# A nanobody against a Brevibacillus CARDB domain-containing protein

Our target was a CARDB domain-containing protein from Brevibacillus: MSERKHRTQIVRTTGILQNNLGVALTAHLDLVNLNNDPVEVRVQVLNWGNAVTQTNPVSTLLDITQTLLGNTRMAFNATVPASFHYEVRLSVGCNNDSEGDNVLLTTYGRTAVGGGQVVGLSVLDSQFQTVTVESCF

Our starting nanobody, numbered sequentially along the chain, was: QVQLVESGGGLVQPGGSLRLSCAASGFTFSNADVNWYRQVPGQGLEWVTSILASGRTFYADSVKGRFTVSRDNPKSTVSLQMNSLKPEDTGVYYCMAFDTVPDDRFHWGQGTQVTVSS

In silico complex, binder last:
């Protein structure tokens, strides 16, 4: 009897951030693929709302699946309404390769003119938490 | 060349209505998020409303229920219907847009003045 292996997907997340007082206009997502080969990436910015307790995201602020060429940087931007809680997620492919380890993401909140970074909304790649889900995208 | 042009501002009495428009050119409008901000004299820039490329909308608490944002992708325009206007809604209204995929620049209009007074 052949075994069907359920492929798990590695998701990397900021956890919950808040655009308190609207100090940021957008969330900027900066990705780099340090592999030689292209990888499929999914970037999400999830709206968790303003309630004290929230089950599941209220809505989605960004959800893009994109092929990211080898040795290539790409950026994405999402609207982040003032005072909303949000979460940034990165997912990389579902194959049995380690290419996901070589895709790095930094996110930061950006101010109006000049796109200045908001310190409290900046998350470096090493600060993302890794979670495992049972199904791929 | 990317351009955003606001129109529709003016003087209105409290309780009145105005409809602002933001006309866009020079980028793929259907992929863009569009935001409205206002600048009140002596205060910083205040977020008013957003309409995402998906069509999903968000409103600041101060305008919820009174303002409605909409988009017309074939015409590359966003409209802001402002009802039940109050003196505290006075300010310069700006639209801002960005493409959600590889564009590091915010695109701003020149602004349109809204004045609510007796």
């Amino acid at each position: 009897m052949s075994e069907r292996k359920h492929r798990t997907q590695i998701v990397r997340t900021t956890g919950i951030l808040q655009n308190n007082l609207g100090v940021a206009l957008t969330a900027h997502l900066d990705l780099v693929n340090l592999n030689n080969d292209p990888v499929e990436v999914r970037v999400q910015v999830l709206n968790w709302g303003n309630a004290v307790t929230q089950t599941n995201p209220v809505s989605t602020l960004l959800d893009i699946t994109q092929t990211l060429l080898g040795n290539t940087r790409m950026a994405f931007n999402a609207t982040v309404p003032a005072s909303f809680h949000y979460e940034v997620r990165l997912s990389v492919g579902c194959n049995n390769d380690s290419e996901g380890d070589n895709v790095l993401l930094t996110t930061y909140g950006r101010t109006a003119v000049g796109g200045g970074q908001v310190v409290g909304l900046s998350v470096l790649d090493s600060q993302f938490q890794t979670v495992t889900v049972e199904s791929c995208f | 060349q990317v351009q955003l042009v606001e129109s529709g501002g003016g003087l209105v009495q409290p309780g009145g209505s105005l409809r602002l428009s933001c006309a866009a050119s020079g980028f793929t409008f259907s992929n863009a998020d569009v935001n409205w901000y206002r600048q009140v004299p002596g205060q910083g820039l205040e977020w008013v409303t957003s309409i995402l490329a998906s069509g999903r909308t968000f409103y600041a608490d101060s305008v919820k229920g009174r303002f409605t944002v909409s988009r017309d992708n074939p015409k590359s325009t966003v409209s802001l219907q402002m009802n039940s206007l109050k003196p505290e809604d006075t300010g310069v209204y700006y639209c801002m847009a960005f493409d959600t995929v590889p564009d590091d620049r915010f695109h701003w209009g020149q602004g349109t003045q809204v004045t609510v007074s007796s």

Every structure and binding outcome here was predicted by computer, not measured.

## 1. Position 35

We began by swapping N to F at position 35, in the binder's CDR1. Predicted binding was sharply reduced relative to the template, our best design so far, which at this point was the starting nanobody. N35 had only grazed target T79, and the variant could not be placed reliably. Perhaps a rigid ring was too bulky there.

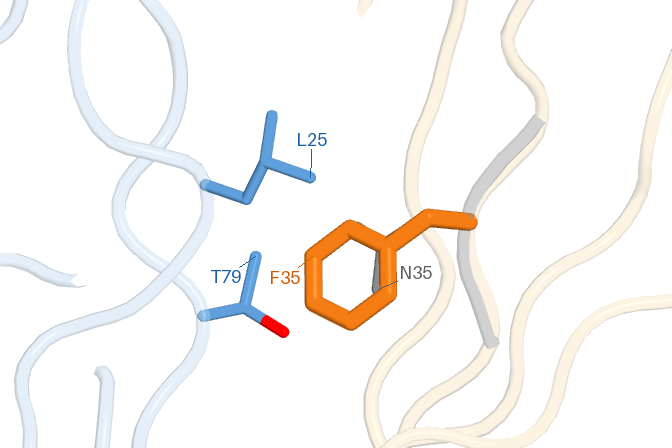
N to F at position 35, overlaid on the template's pose near target L25 and T79, with the old side chain gray, the new one orange and target residues blue. Only one of the repeated predictions is pictured each time, with dashes for its possible hydrogen bonds; the text goes by what most predictions agree on, which may be fewer bonds.

## 2. Position 104

Next came D to E at position 104, in CDR3, and predicted binding was essentially unchanged. The binder's D104 had formed a salt bridge with target R73 and a backbone hydrogen bond to target R110. The longer glutamate merely brushed target N77 and R110, which suggested that the salt bridge was dispensable. We kept the template.

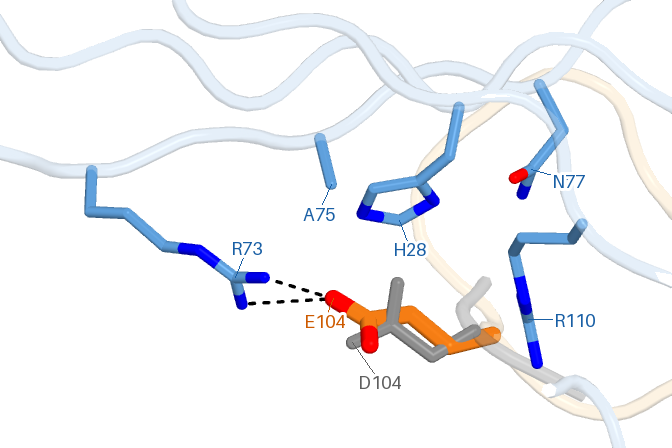
D to E at position 104, with target H28, R73, A75, N77 and R110.

## 3. Position 52

With L to A at position 52, in CDR2, predicted affinity decreased steeply. The leucine had rested against target L61 and T79, and the alanine variant had no trustworthy placement. A methyl group probably could not fill the nonpolar space that leucine occupied in this binding arrangement.

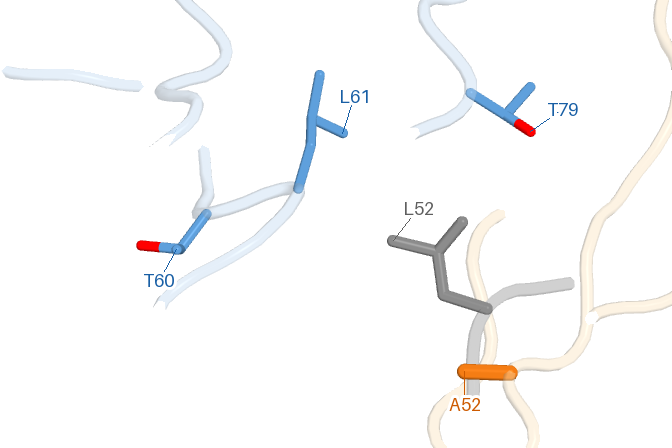
L to A at position 52, with target T60, L61 and T79.

## 4. Positions 103 and 104

This variant combined D to V at position 103 with D to I at position 104. Predicted binding was greatly reduced. In the template, binder D103 had a backbone hydrogen bond to target N77, while D104 engaged target R73 and R110. Two charges gave way to two beta-branched side chains, possibly disturbing the loop, but without a dependable model of the complex we could blame neither swap alone.

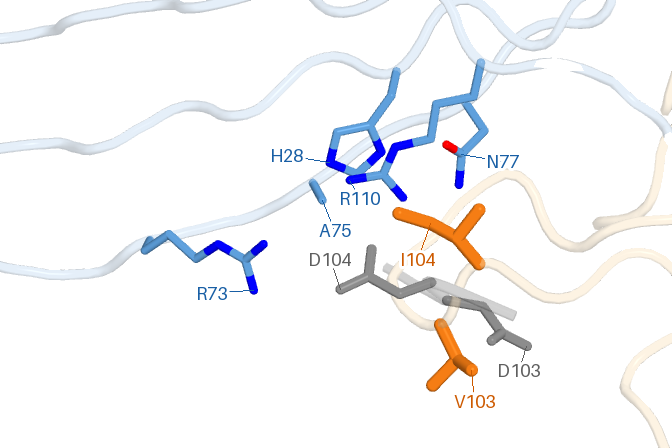
D to V at position 103 and D to I at position 104, near target R73, N77 and R110.

## 5. Position 104

We then tried D to F at position 104, and predicted affinity decreased. The aspartate had reached target R73 and R110; with phenylalanine, the binder's placement became uncertain. Since glutamate had given up the salt bridge at no evident cost, the ring's bulk seemed a likelier cause than that lost contact.

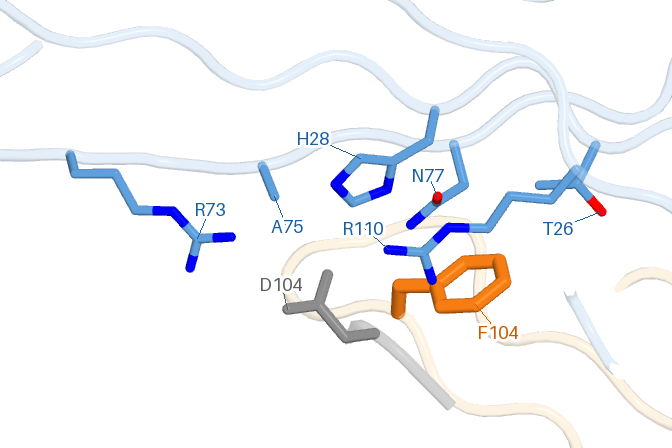
D to F at position 104, near target H28, R73, N77 and R110.

## 6. Positions 52 and 100

Pairing L to N at position 52 with T to H at position 100 reduced predicted binding. Binder L52 had covered target L61 and T79, and binder T100 had leaned on target L62 while hydrogen bonding to target N77, backbone to backbone. No convincing complex emerged. An amide or an imidazole might suit those target leucines poorly, though we could not separate the two effects.

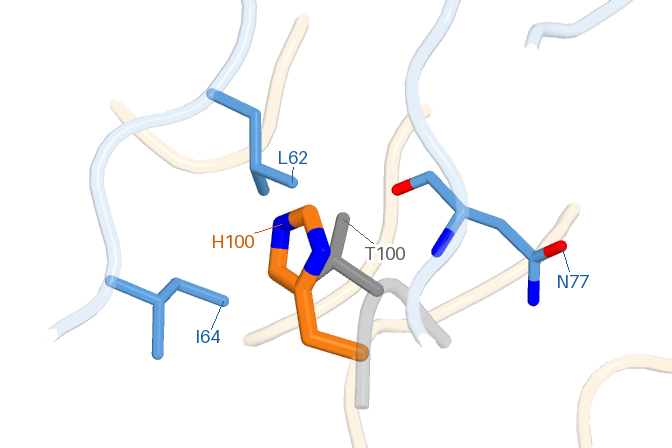
T to H at position 100, overlaid on the template's pose near target L62, I64 and N77.

## 7. Positions 33 and 58

Here the swaps were D to M at position 33 and F to Y at position 58. We saw a large decrease in predicted affinity. Binder D33 had hydrogen bonded to both the backbone and side chain of target T79, which methionine could not reproduce. Binder F58 had sat against target L61, P81 and F84, a nonpolar patch that might not welcome a hydroxyl. Either could have mattered, and the variant's position was too uncertain to tell us more.

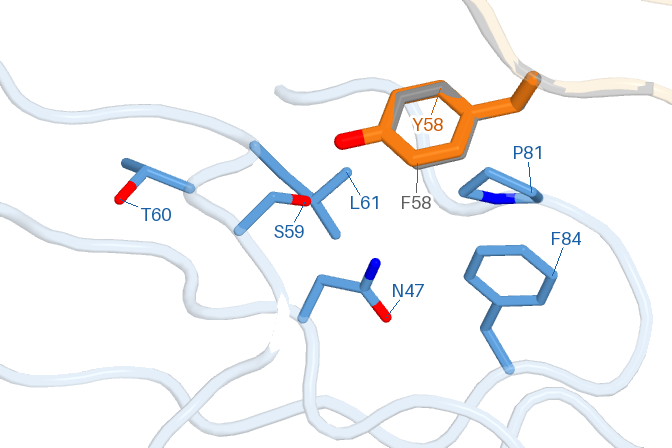
F to Y at position 58, overlaid on the template's pose near target L61, P81 and F84.

## 8. Positions 35 and 52

After N to M at position 35 and L to D at position 52, predicted binding was about the same. The binder, however, sat differently on the target. Its M35 lay against target N77, where the asparagine had skimmed target T79, and its D52 found no consistent partner in place of target L61 and T79. The new arrangement may have made the leucine unnecessary, so this did not show that aspartate suited the original site. Neither swap was kept.

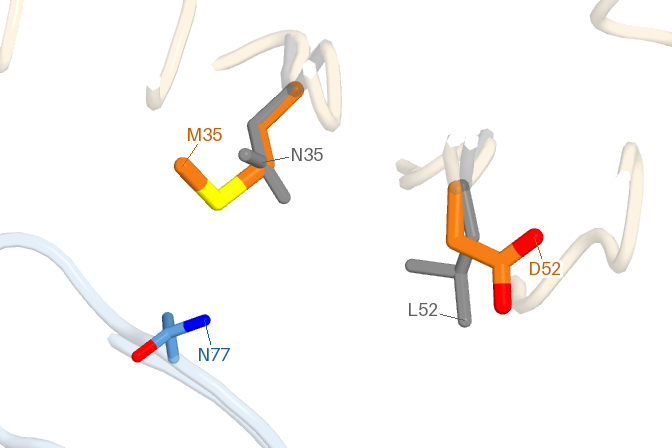
N to M at position 35 and L to D at position 52, with the old binder overlaid on the new pose near target N77.

## 9. Position 103

On its own, D to L at position 103 left predicted affinity level with the template's. Leucine retained the backbone hydrogen bond to target N77. That fit a contact made through the main chain, with little need for the side chain's charge.

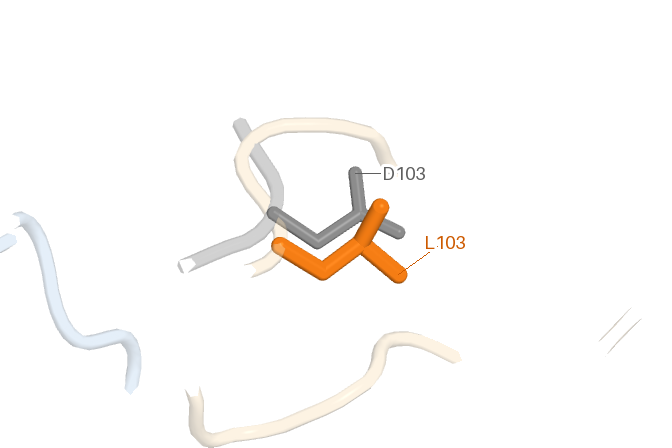
D to L at position 103, with no target residue near enough to be drawn.

## 10. Positions 99 and 104

We made D to N at position 99 together with D to I at position 104, and predicted binding was unchanged. Binder residue 99 went from a faint contact with target N77 to a backbone hydrogen bond. Binder I104 lost the salt bridge to target R73 but held its backbone bond to target R110. So isoleucine, also present in variant 4, was tolerated in this pairing, perhaps with help from the new bond. The template stood.

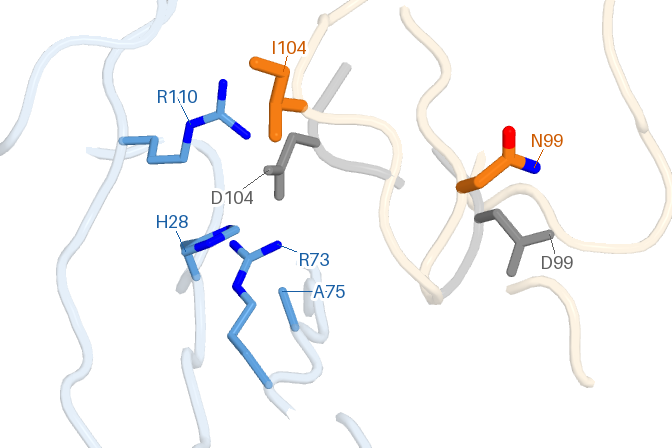
D to N at position 99 and D to I at position 104, near target H28, R73, A75 and R110.

## 11. Positions 103 and 106

Now D to L at position 103 was joined by F to H at position 106. Predicted affinity decreased markedly. Binder D103 had bonded to target N77 and binder F106 had lain against target T26 and R110, but the variant gave no credible docked structure. Because the leucine alone had been neutral, suspicion fell on the histidine, whose smaller, more polar ring may have covered that surface poorly.

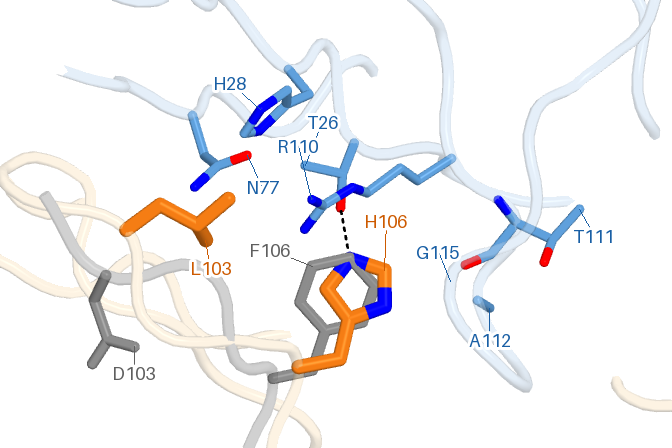
D to L at position 103 and F to H at position 106, near target T26, N77, R110 and A112.

## 12. Positions 56 and 101

This variant carried R to L at position 56 and V to M at position 101. Predicted binding was improved. Binder R56 had pressed against target S59, whereas leucine only lightly met target S59 and T60. Binder V101 had scarcely reached target A75 and F76, whereas the longer methionine settled against target I64 and F76. That added hydrophobic contact was a plausible explanation, though neither swap was tested alone. Both went into the new template.

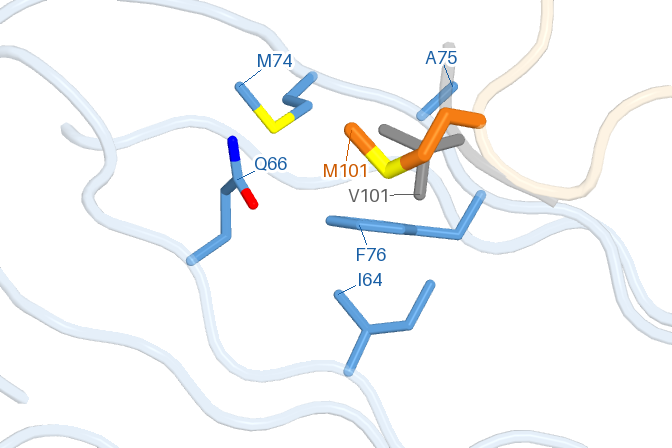
V to M at position 101, near target I64, A75 and F76.

## 13. Position 102

With P to G at position 102, predicted affinity increased substantially. The proline had nestled against target A75 and F76; glycine instead formed a hydrogen bond between its own backbone and that of target A75. Proline has no amide hydrogen and restricts the chain, so glycine probably let CDR3 pair more closely with this target strand.

Elsewhere, binder Y37 gained contact with target A112, while binder D33 and W47 lost their packing against target T79 and P81, respectively. This variant became the template.

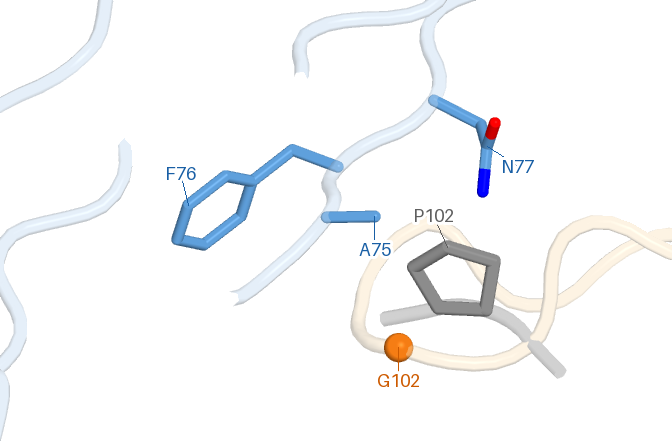
P to G at position 102, with target A75, F76 and N77.

## 14. Position 100

Swapping T to L at position 100 made no real difference to predicted binding. Leucine preserved the contact with target L62 and the backbone pairing with target N77, and extended to target I64. Binder W47 and D104 also picked up target P81 and N77, respectively. The contacts did not explain why these additions brought no benefit, and we stayed with threonine.

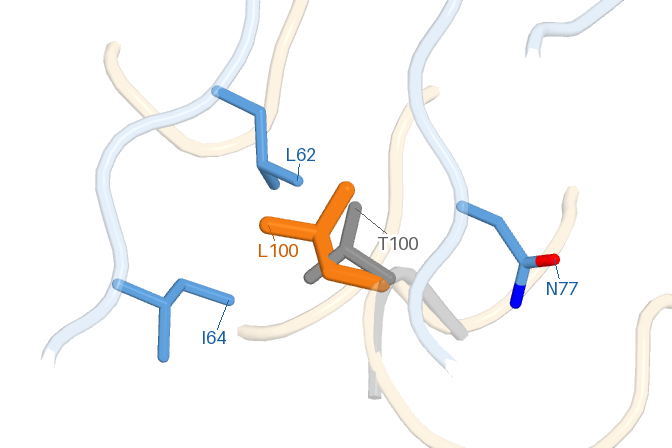
T to L at position 100, with target L62, I64 and N77.

## 15. Position 98

For F to R at position 98, predicted affinity held steady. The phenylalanine had spanned target T26, N77, A78 and T79. Arginine touched just T26 and N77 of those four, but hydrogen bonded to both. Around it, binder D33, W47 and D104 gained contacts, while binder Y37 and M96 let go of target L25 and binder F106 left target T26. Gains and losses apparently balanced, and the swap was not carried forward.

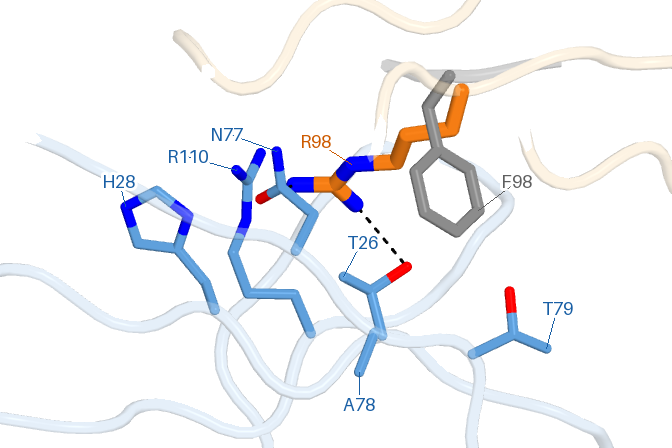
F to R at position 98, near target T26, N77, A78 and T79.

## 16. Position 58

We swapped F to L at position 58, and predicted binding was improved. The ring had rested on target L61, P81 and F84, yet leucine made only glancing contact with target N47, S59, L61 and P81. Meanwhile, binder W47 regained target P81, binder L56 closed on target S59 and binder W108 met target L25, although binder Y37 lost target A112. The smaller side chain may have let its neighbours seat better. We adopted this as the template.

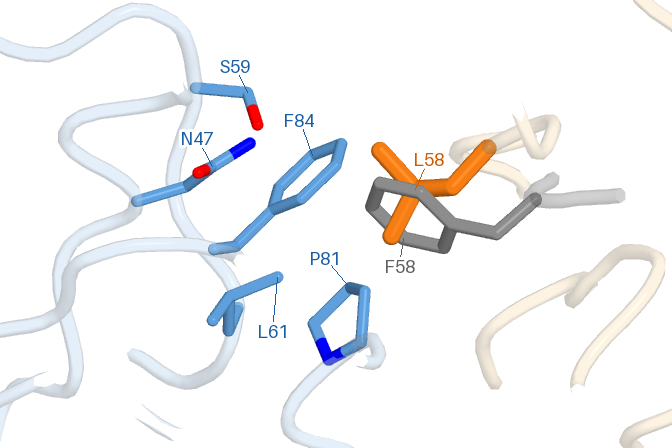
F to L at position 58, with target N47, S59, L61, P81 and F84.

## 17. Position 103

Predicted binding was unchanged by D to E at position 103. In this template, binder D103 formed a salt bridge with target R73 but also lay near the like charge of target D30. Glutamate gave up both, just brushing target N77, while binder D104 gained packing and a salt bridge with target R110. These changes may have cancelled out, and the aspartate stayed.

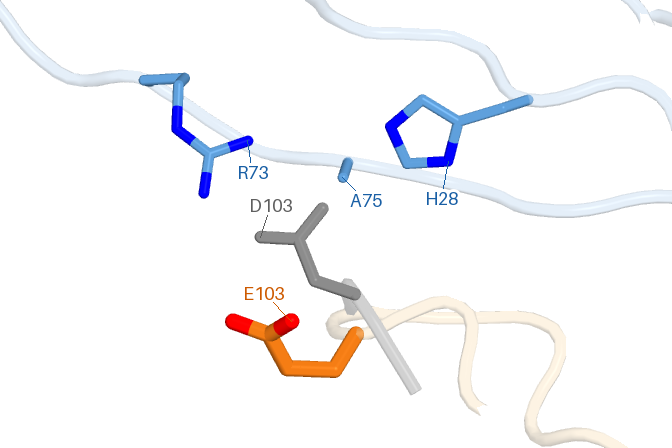
D to E at position 103, with target H28, R73 and A75.

## 18. Position 100

We tried T to L at position 100 again, now alongside binder L58, and predicted affinity was about the same. Both residues touched target L62 and paired with the backbone of target N77; this time leucine did not reach target I64. The shared backbone bond seemed to matter more than the choice between these side chains, and threonine remained.

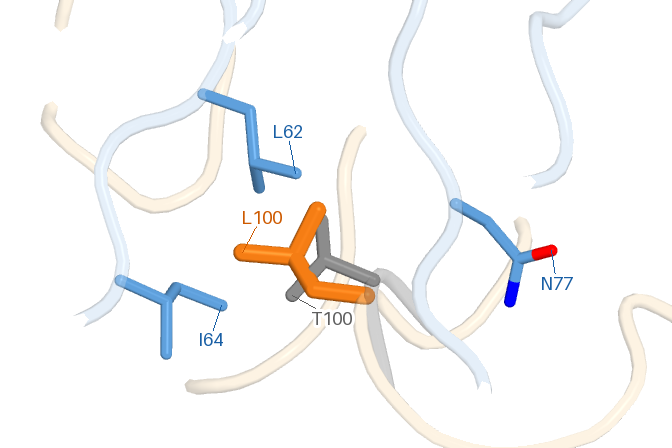
T to L at position 100, beside target L62, I64 and N77.

## What this target wanted from a binder

The best design was variant 16: QVQLVESGGGLVQPGGSLRLSCAASGFTFSNADVNWYRQVPGQGLEWVTSILASGLTLYADSVKGRFTVSRDNPKSTVSLQMNSLKPEDTGVYYCMAFDTMGDDRFHWGQGTQVTVSS

It carried R to L at position 56, F to L at position 58, V to M at position 101 and P to G at position 102. Its interface was confidently modelled, and its predicted binding was greatly improved over the start.

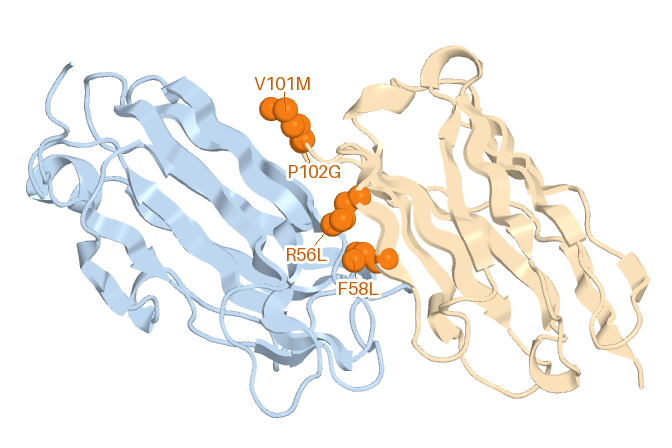
The whole final complex, with the target pale blue, the binder pale orange and side chains that differ from the start as orange spheres.

Above all, the predictions favored a CDR3 backbone that could hydrogen bond along the target strand at A75 and N77, through binder D99, T100 and G102. Glycine at 102 gave the largest gain. Threonine or leucine served at 100, and methionine at 101 reached target F76, though its benefit was seen only together with leucine at 56.

Around that strand, the predictions favored largely nonpolar cover: binder L52 against target L61 and T79, binder F106 over target T26 and R110, and leucine rather than phenylalanine at 58. Binder Y37, M96 and W108 surrounded target L25, and binder W47 met target P81, although none of those four was varied. Binder D33 anchored target T79 with hydrogen bonds. Position 98 accepted phenylalanine or arginine, and neither acid at 103 or 104 was individually essential.

The predictions argued against phenylalanine at 35 or 104, alanine at 52, proline at 102 and probably histidine at 106. They also disfavored three pairs in the binder, V103 with I104, N52 with H100, and M33 with Y58, without showing which member of each was responsible.